Interviewer: The target is a bacterial DUF2442 domain-containing protein, and the site is mostly loops, with exposed hydrophobic side chains close to charges of both signs. An antibody has to cover the greasy parts without leaving polar groups stranded. What can we learn about doing that?

Designer: We can follow a series of script-chosen edits, each compared with the current lead. Every structure and binding outcome here comes from computer prediction, not measurement.

Interviewer: The target sequence is: MAAAERRHTRAIAWDHTGDGVVPYRATIDGRVHEIRINDFPAEPLYTLLVDGEEVEDLDDWPVAWTRPATPQALLDKLANAKRT

The starting antibody Fv is: VH: DVQLQESGPSLVKPSQTLSLTCSVTGDSITFNAWSWIRKFPGNRLEYMGFVLPFGITNYNPSLKSRISITRDTSKNQYYLDLNSVTTEDTATYYCANGSGEYWGQGTLVTVSA VL: DIVLTQSPATLSVTPGNSVSLSCRASQSISDKLHWYQQKSHESPRLLIKYASTLASGIPSRFSGSGSGTDFTLSINSVETEDFGMYFCQQGKSNPVTFGGGTKLEIK

Predicted structure:
Amino acid sequence: MAAAERRHTRAIAWDHTGDGVVPYRATIDGRVHEIRINDFPAEPLYTLLVDGEEVEDLDDWPVAWTRPATPQALLDKLANAKRT
Amino acid sequence: DVQLQESGPSLVKPSQTLSLTCSVTGDSITFNAWSWIRKFPGNRLEYMGFVLPFGITNYNPSLKSRISITRDTSKNQYYLDLNSVTTEDTATYYCANGSGEYWGQGTLVTVSA
Amino acid sequence: DIVLTQSPATLSVTPGNSVSLSCRASQSISDKLHWYQQKSHESPRLLIKYASTLASGIPSRFSGSGSGTDFTLSINSVETEDFGMYFCQQGKSNPVTFGGGTKLEIK
């Protein structure tokens, strides 16, 4: 199977990083996976990084991945942006 | 399997607020972008706006004073409110996810006295 | 606003033949161009995303090309279910805009 298809069907449990731009991280097969939130719609909504390298852009959160709680740092950033 | 369905009135009087609901099944709305698009008579499509994860919105500037897109993650629904409608707002209204892969079937809203 | 100009407005084709549909942007949109099909009384259906990436479940007879301002949707060996409206859409800048459409009809 293609590597991306295997990732999308895997039940990955994401942890928070505390960073509003790269809020989610998981270690999978000894490699650090991170999710960056991008400037949608000019960019896809998310980018997956593996060991810091951009691997894949995603428009939608894969159904198999966990639904982590929204990090507070991100909520604070979003609340400030709405005021302007 | 993700499905979207629009619901709301089919007839709205001028100066009223058009209010529509998009019900989403098969996935949580929390981590995706969700949009409203309308199709006017004559096949012209207009992208009205979208709501992002965490409630951030982005609106078509032509509608900015009149539009509100909100969501209720506990009901897995998101909403369109369009204020002060005129007959020029008569259109088929669609909800869709941000990538455009999933669309509702559309609902015709007629604005008439 | 970024204007997308689609041509031709109507394209008549005999099933089995191949066609190309054009979308031109009023300024560069990089690869941020998507293609939709819409048949009568149906919702739009995503065909191509980011100029050339085939959307999930779309037959391989559909393909997209182009970057910057000039984009092409190609249909190799048109089938009867392919007749309908085709729209391009840009996602580069707000507002997101659509082209005026090309009607693909049986010759």

Numbering runs sequentially along each chain. Residues marked heavy or light are the antibody's, and other contact partners are the target's. We begin with heavy T30E, in CDR-H1, where the threonine has no lasting contact. Briefly, its predicted effect on binding?

Designer: It improves it, so this becomes the current lead. Heavy E30 just reaches target A69 and T70, while heavy N32 loses a hydrogen bond to the W61 backbone. Extra reach may help, but such faint contacts hardly explain the gain.

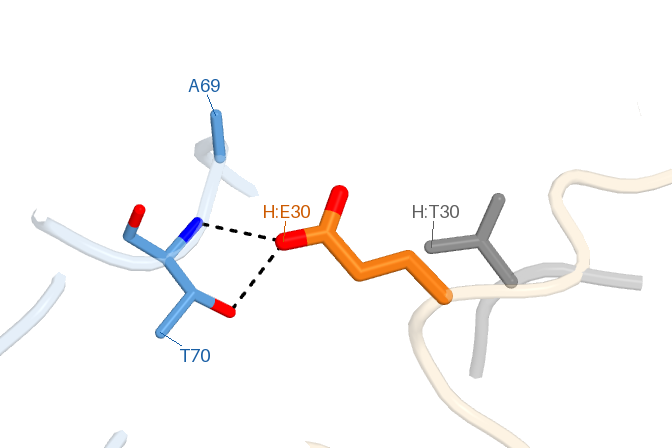
Heavy T30E beside target A69 and T70, with the old side chain gray, the new one orange and target residues blue. In every panel, a dashed line is a polar contact in that particular model; the text counts only contacts that most of the models share.

Interviewer: Light Y50, in CDR-L2, rests against target P44. What happens to predicted binding with light Y50R?

Designer: It likely stays put, and the lead is unchanged. The arginine gives up P44 for a salt bridge with D59, and heavy N32 regains its bond to W61. The exchange seems to be an even one.

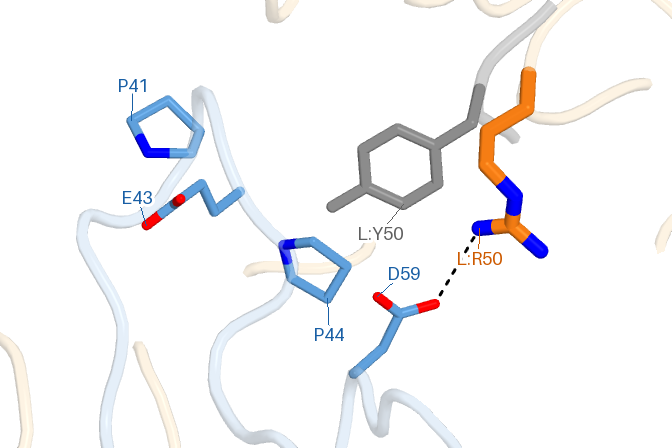
Light Y50R with target P41, E43, P44 and D59.

Interviewer: Next is heavy F54Y with light G91A. The CDR-H2 phenylalanine sits against target I37, T70, L74, L75 and L78, and the CDR-L3 glycine bonds backbone to backbone with A42. Is the pair expected to weaken or strengthen association?

Designer: To strengthen it greatly, and both edits carry forward. Heavy Y54 keeps T70 and the three leucines, touches G20 and hydrogen-bonds to its backbone. Light A91 retains the A42 bond and adds packing on P41. Each plausibly fills out an existing contact, but the credit can't be divided.

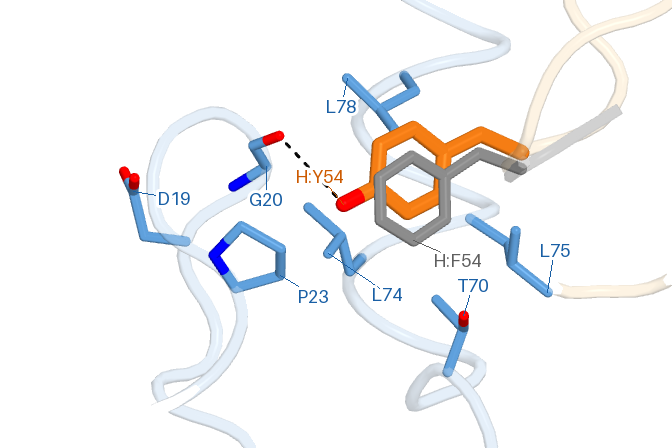
Heavy F54Y with target G20, T70, L74, L75 and L78.

Interviewer: Assume heavy F31P/P53Q/N97G and light Y50F are introduced. Heavy F31 lies against target Y24, R67 and P68, with a backbone bond to Y46. Heavy P53 touches I37 and L45, heavy N97 grazes D60, and light Y50 meets P44. Is binding predicted to drop?

Designer: Yes, steeply, so the lead stays. Heavy Q53 bonds to Y46 and R67, and light F50 touches E43 and P44, but heavy P31 only skims D60 and heavy G97 holds nothing. The antibody shifts, breaking the links from heavy D27 to R67 and heavy Y54 to G20. Proline lacks a backbone NH and may disturb CDR-H1, though any of these edits could contribute.

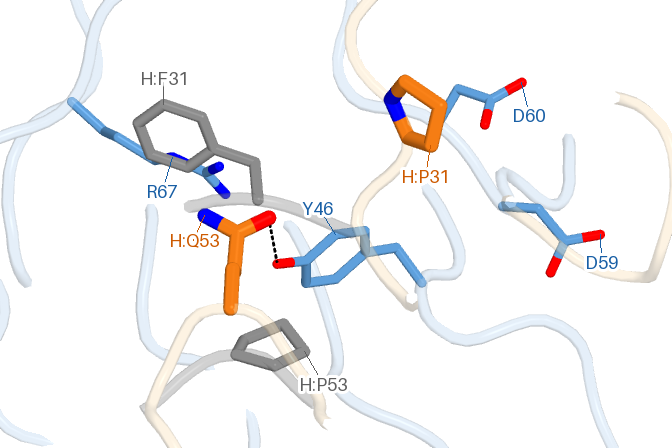
Heavy F31P/P53Q near target Y46, D59, D60 and R67, with the old binder laid onto the new pose.

Interviewer: Now heavy F31Y/N32M with light K32H/A91V. Heavy F31 has those same partners, heavy N32 hydrogen-bonds to target D60, light K32 and A91 both bond to A42, and light A91 also touches P41. True or false: this is predicted to outperform the current lead.

Designer: False, it falls far behind. The light-chain contacts survive. Heavy Y31 keeps Y46 and R67 but loses Y24 and P68, heavy M32 forfeits the D60 bond, and heavy Y54 loses its bond to G20. That suggests trouble on the heavy side, without singling out an edit.

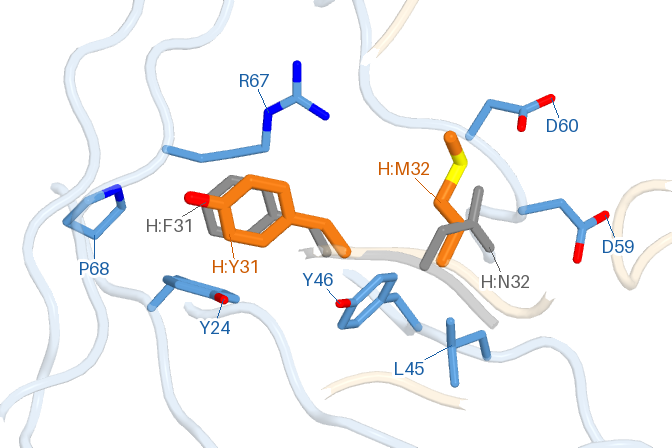
Heavy F31Y/N32M with target Y24, Y46, D60, R67 and P68.

Interviewer: Take heavy D27N/F31W. The aspartate forms a salt bridge with target R67, which the phenylalanine also touches, along with Y24 and P68. Briefly, the prediction for binding?

Designer: Impaired, so neither edit is kept. Heavy N27 turns to the W61 backbone and V63, heavy W31 packs against W61 and R67, and heavy Y54 trades G20 for a bond to Y24. The new contacts apparently don't repay the loss of the salt bridge and the others.

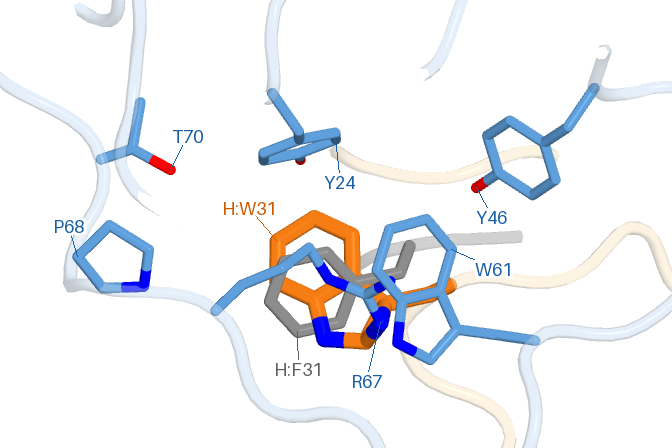
Heavy F31W with target Y24, Y46, W61 and R67.

Interviewer: Heavy F31V/Y54Q replaces two rings, one against target Y24, R67 and P68, the other spanning G20, T70 and the leucines. What happens to modelled binding?

Designer: It likely goes far down, and the lead stands. Heavy V31 keeps the Y46 bond and touches W61 and R67, but heavy Q54 retains only L78, and heavy D27 loses its salt bridge. A flexible amide is probably poor cover for leucines, although the valine may share the blame.

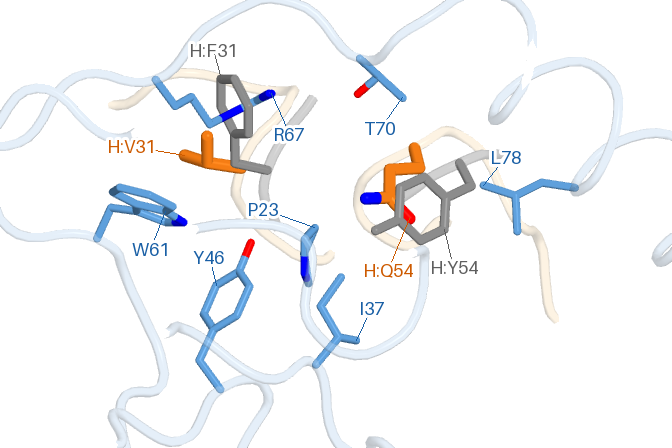
Heavy F31V/Y54Q with target Y46, W61, R67, T70 and L78.

Interviewer: Consider heavy N32W with light Y50F. The asparagine bonds to target D60, and the tyrosine leans on P44. Weaker or stronger association in the prediction?

Designer: Much weaker, so both are dropped. Heavy W32 lies against D60 without a hydrogen bond, light F50 touches E43 and P44, and heavy Y54 comes away from G20. Crowding a carboxylate with a bulky ring could be costly, but this step doesn't isolate that.

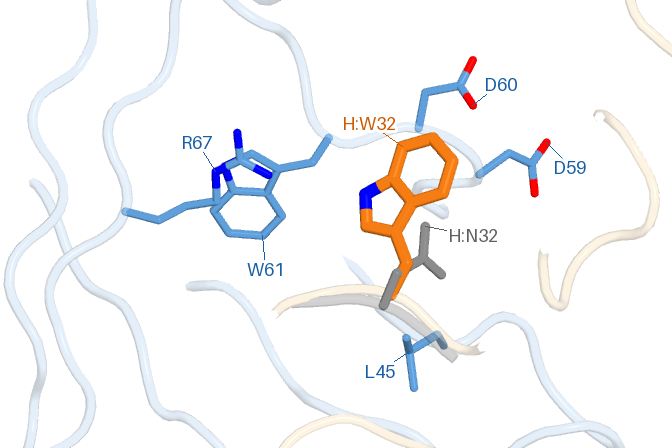
Heavy N32W with target L45, D59, D60 and W61.

Interviewer: Assume heavy D27Y alone, changing the residue paired with target R67. Is binding predicted to drop?

Designer: Yes, sharply, and it is set aside. The tyrosine packs against W61 and bonds to its backbone, but the salt bridge is gone, as is the hold of heavy Y54 on G20. Together with the step containing heavy D27N, this suggests that the negative charge matters here.

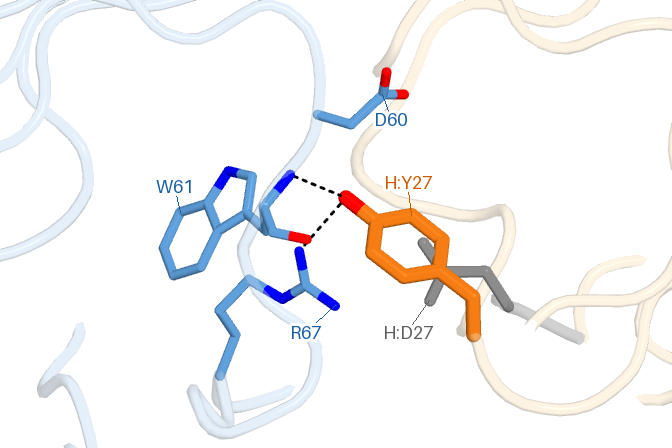
Heavy D27Y with target D60, W61 and R67.

Interviewer: Heavy F31M, by itself, replaces the ring that touches target Y24, R67 and P68. True or false: it is expected to beat the current lead.

Designer: False, they tie, and the lead remains. Methionine keeps only the backbone bond to Y46, and heavy Y54 slips off L75. The ring's packing seems to be worth less than it looks.

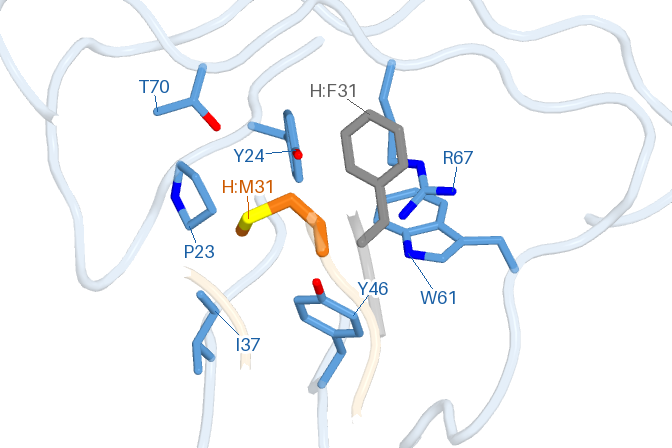
Heavy F31M with target Y24, Y46, W61 and R67.

Interviewer: Heavy D27Y/N32D changes the partners of target R67 and D60 together. Briefly, what is predicted?

Designer: Badly impaired binding, so nothing carries forward. Heavy Y27 rests on D60, heavy D32 brings a negative charge close to that same aspartate, and heavy Y54 loses G20 and L75. Repulsion is plausible, but heavy D27Y already causes a large drop alone.

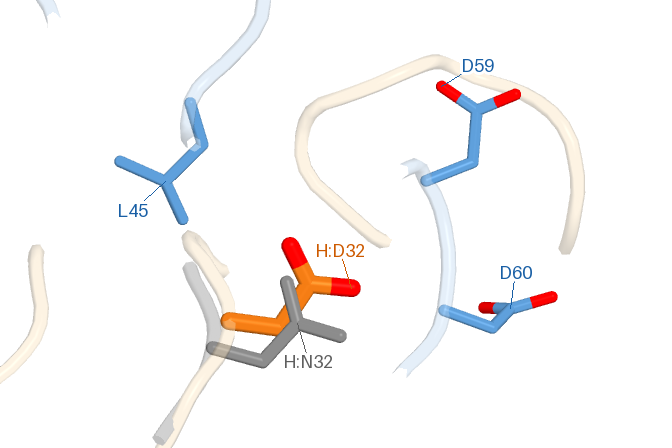
Heavy N32D with target L45, D59 and D60.

Interviewer: What happens to predicted binding with heavy F31D, an acid in place of the ring against target Y24, R67 and P68?

Designer: It likely goes up, giving a new lead. The aspartate forms a salt bridge with R67, hydrogen-bonds to Y24 and W61, and makes backbone bonds to Y46 and W61. Heavy E30 settles against A69 and T70, and light Y50 bonds to D59. This spot looks aromatic, but it offers hydrogen-bond donors and a positive charge, which a carboxylate presumably uses better than a hydrophobic side chain.

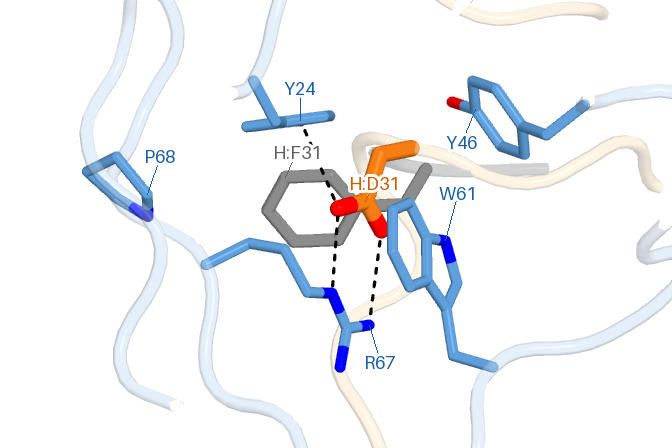
Heavy F31D with target Y24, Y46, W61 and R67.

Interviewer: Light K92E reverses a CDR-L3 charge that only brushes target A42. Does that weaken or strengthen the modelled association?

Designer: Neither, so the lead is unchanged. The glutamate is just as peripheral, and probably neither charge has a partner to feel.

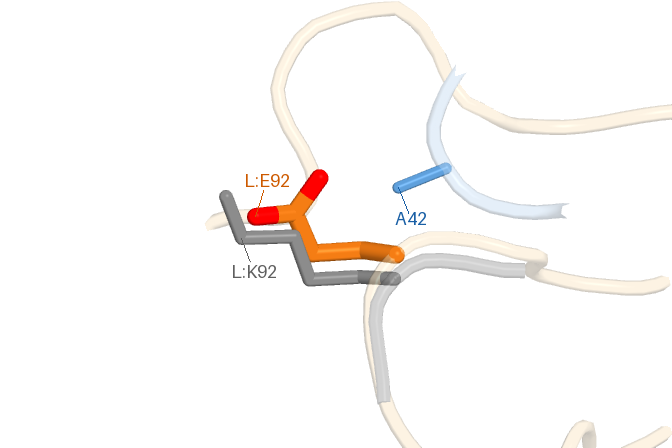
Light K92E beside target A42.

Interviewer: Assume heavy F50Y/E101V with light Y50R/K92E. Heavy F50 covers target F40 and P41, heavy E101 grazes D60, light Y50 touches P44 and bonds to D59, and light K92 brushes A42. Is binding predicted to drop?

Designer: No, it's predicted to rise, and all four join the lead. Heavy Y50 still covers F40 and P41, light R50 forms a salt bridge with D59, and light V96 now touches P41. Heavy V101 and light E92 stay marginal. Removing an acid near D60 while adding a base at D59 may suit that negative patch. Each light edit makes no difference alone in earlier steps, so the heavy edits or the combination may be responsible.

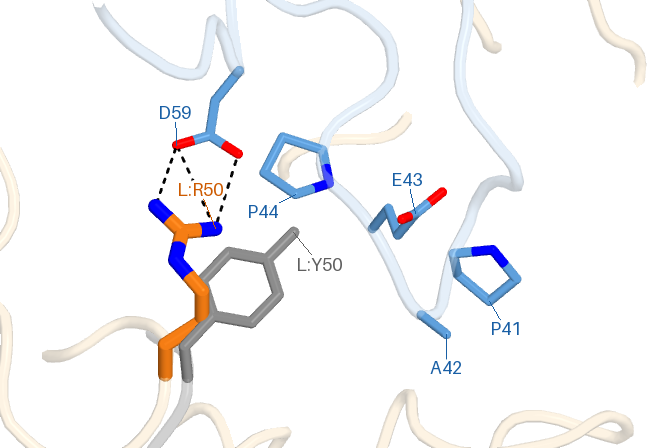
Light Y50R with target P41, P44 and D59.

Interviewer: Heavy Y54F with light R50Y restores two starting residues. At present the tyrosine bonds to target G20 and touches T70 and L78, and the arginine pairs with D59. True or false: this is predicted to outperform the current lead.

Designer: False, it underperforms, and the lead holds. Heavy F54 packs against G20, T70, L74 and L78 but has no hydroxyl to bond with, and light Y50 returns to P44 without the salt bridge. Either polar loss could account for it.

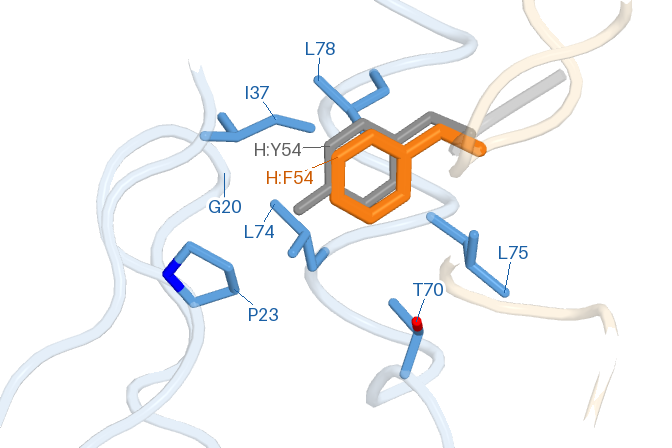
Heavy Y54F with target G20, T70, L74 and L78.

Interviewer: Light V96I enlarges a CDR-L3 side chain resting on target P41. Briefly, the expected effect on binding?

Designer: None, so valine stays. Isoleucine also touches P41, while heavy Y50 loses that contact. The extra carbon may simply redistribute the packing.

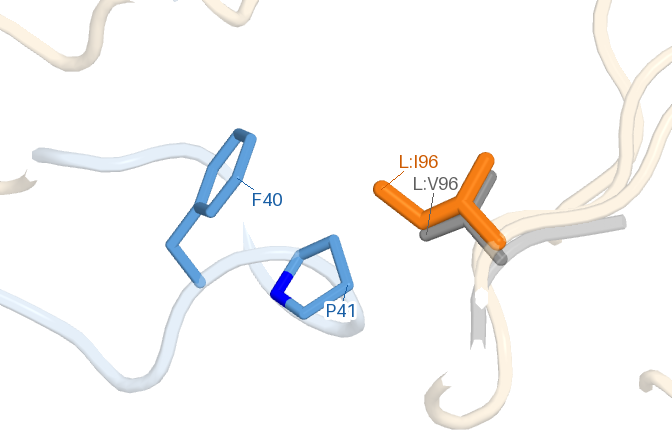
Light V96I with target F40 and P41.

Interviewer: Heavy Y54K replaces the ring that bonds to target G20 and lies against T70 and L78. What happens to predicted binding?

Designer: It likely goes down, so tyrosine stays. Lysine still bonds to the G20 backbone and touches G20 and L78, and heavy G55 gains a backbone bond to K82, but T70 is lost. The G20 bond is apparently not enough without a broad ring beside this hydrophobic patch.

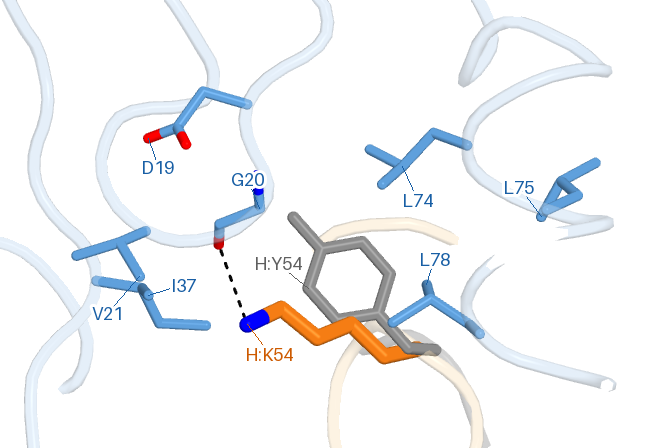
Heavy Y54K with target G20, L74, L75 and L78.

Interviewer: Which design is best overall?

Designer: The one carrying heavy T30E/F31D/F50Y/F54Y/E101V and light Y50R/G91A/K92E. It is predicted to bind far better than the start, with a confidently modelled interface. Its sequence is: VH: DVQLQESGPSLVKPSQTLSLTCSVTGDSIEDNAWSWIRKFPGNRLEYMGYVLPYGITNYNPSLKSRISITRDTSKNQYYLDLNSVTTEDTATYYCANGSGVYWGQGTLVTVSA VL: DIVLTQSPATLSVTPGNSVSLSCRASQSISDKLHWYQQKSHESPRLLIKRASTLASGIPSRFSGSGSGTDFTLSINSVETEDFGMYFCQQAESNPVTFGGGTKLEIK

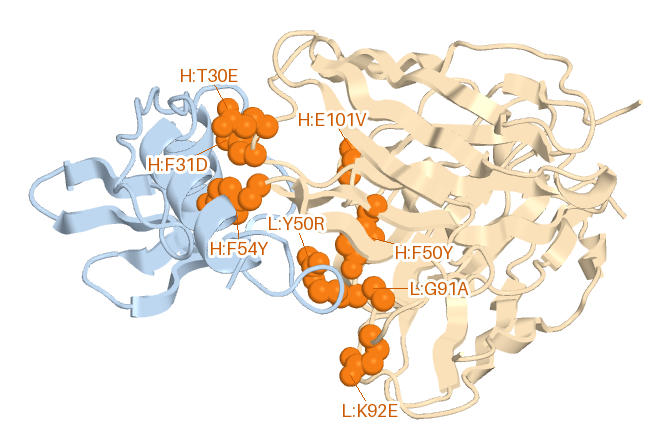
The final complex, with the target pale blue, the binder pale orange and side chains that differ from the start as orange spheres.

Interviewer: So what does this target want from a binder?

Designer: The predictions favor an acidic CDR-H1. Heavy D27 and D31 both pair with target R67, heavy D31 also bonds to Y24, Y46 and W61, and heavy E30 bonds to T70. At heavy 54 they favor tyrosine, which combines a ring against T70 and L78 with a hydrogen bond to G20.

Target F40 and P41 take nonpolar cover from heavy A33, Y50 and L52 and light A91 and V96, while heavy P53 meets I37 and L45, and light K32 and A91 bond to A42. The acidic D59 and D60 are met by bases and hydrogen-bond donors: light K49 and R50, and heavy N97 and S99.

The predictions argue against removing the charge at heavy 27 or the ring at heavy 54. Less certainly, since those edits come in groups, they discourage proline at heavy 31 and bulky or acidic residues at heavy 32, beside target D60.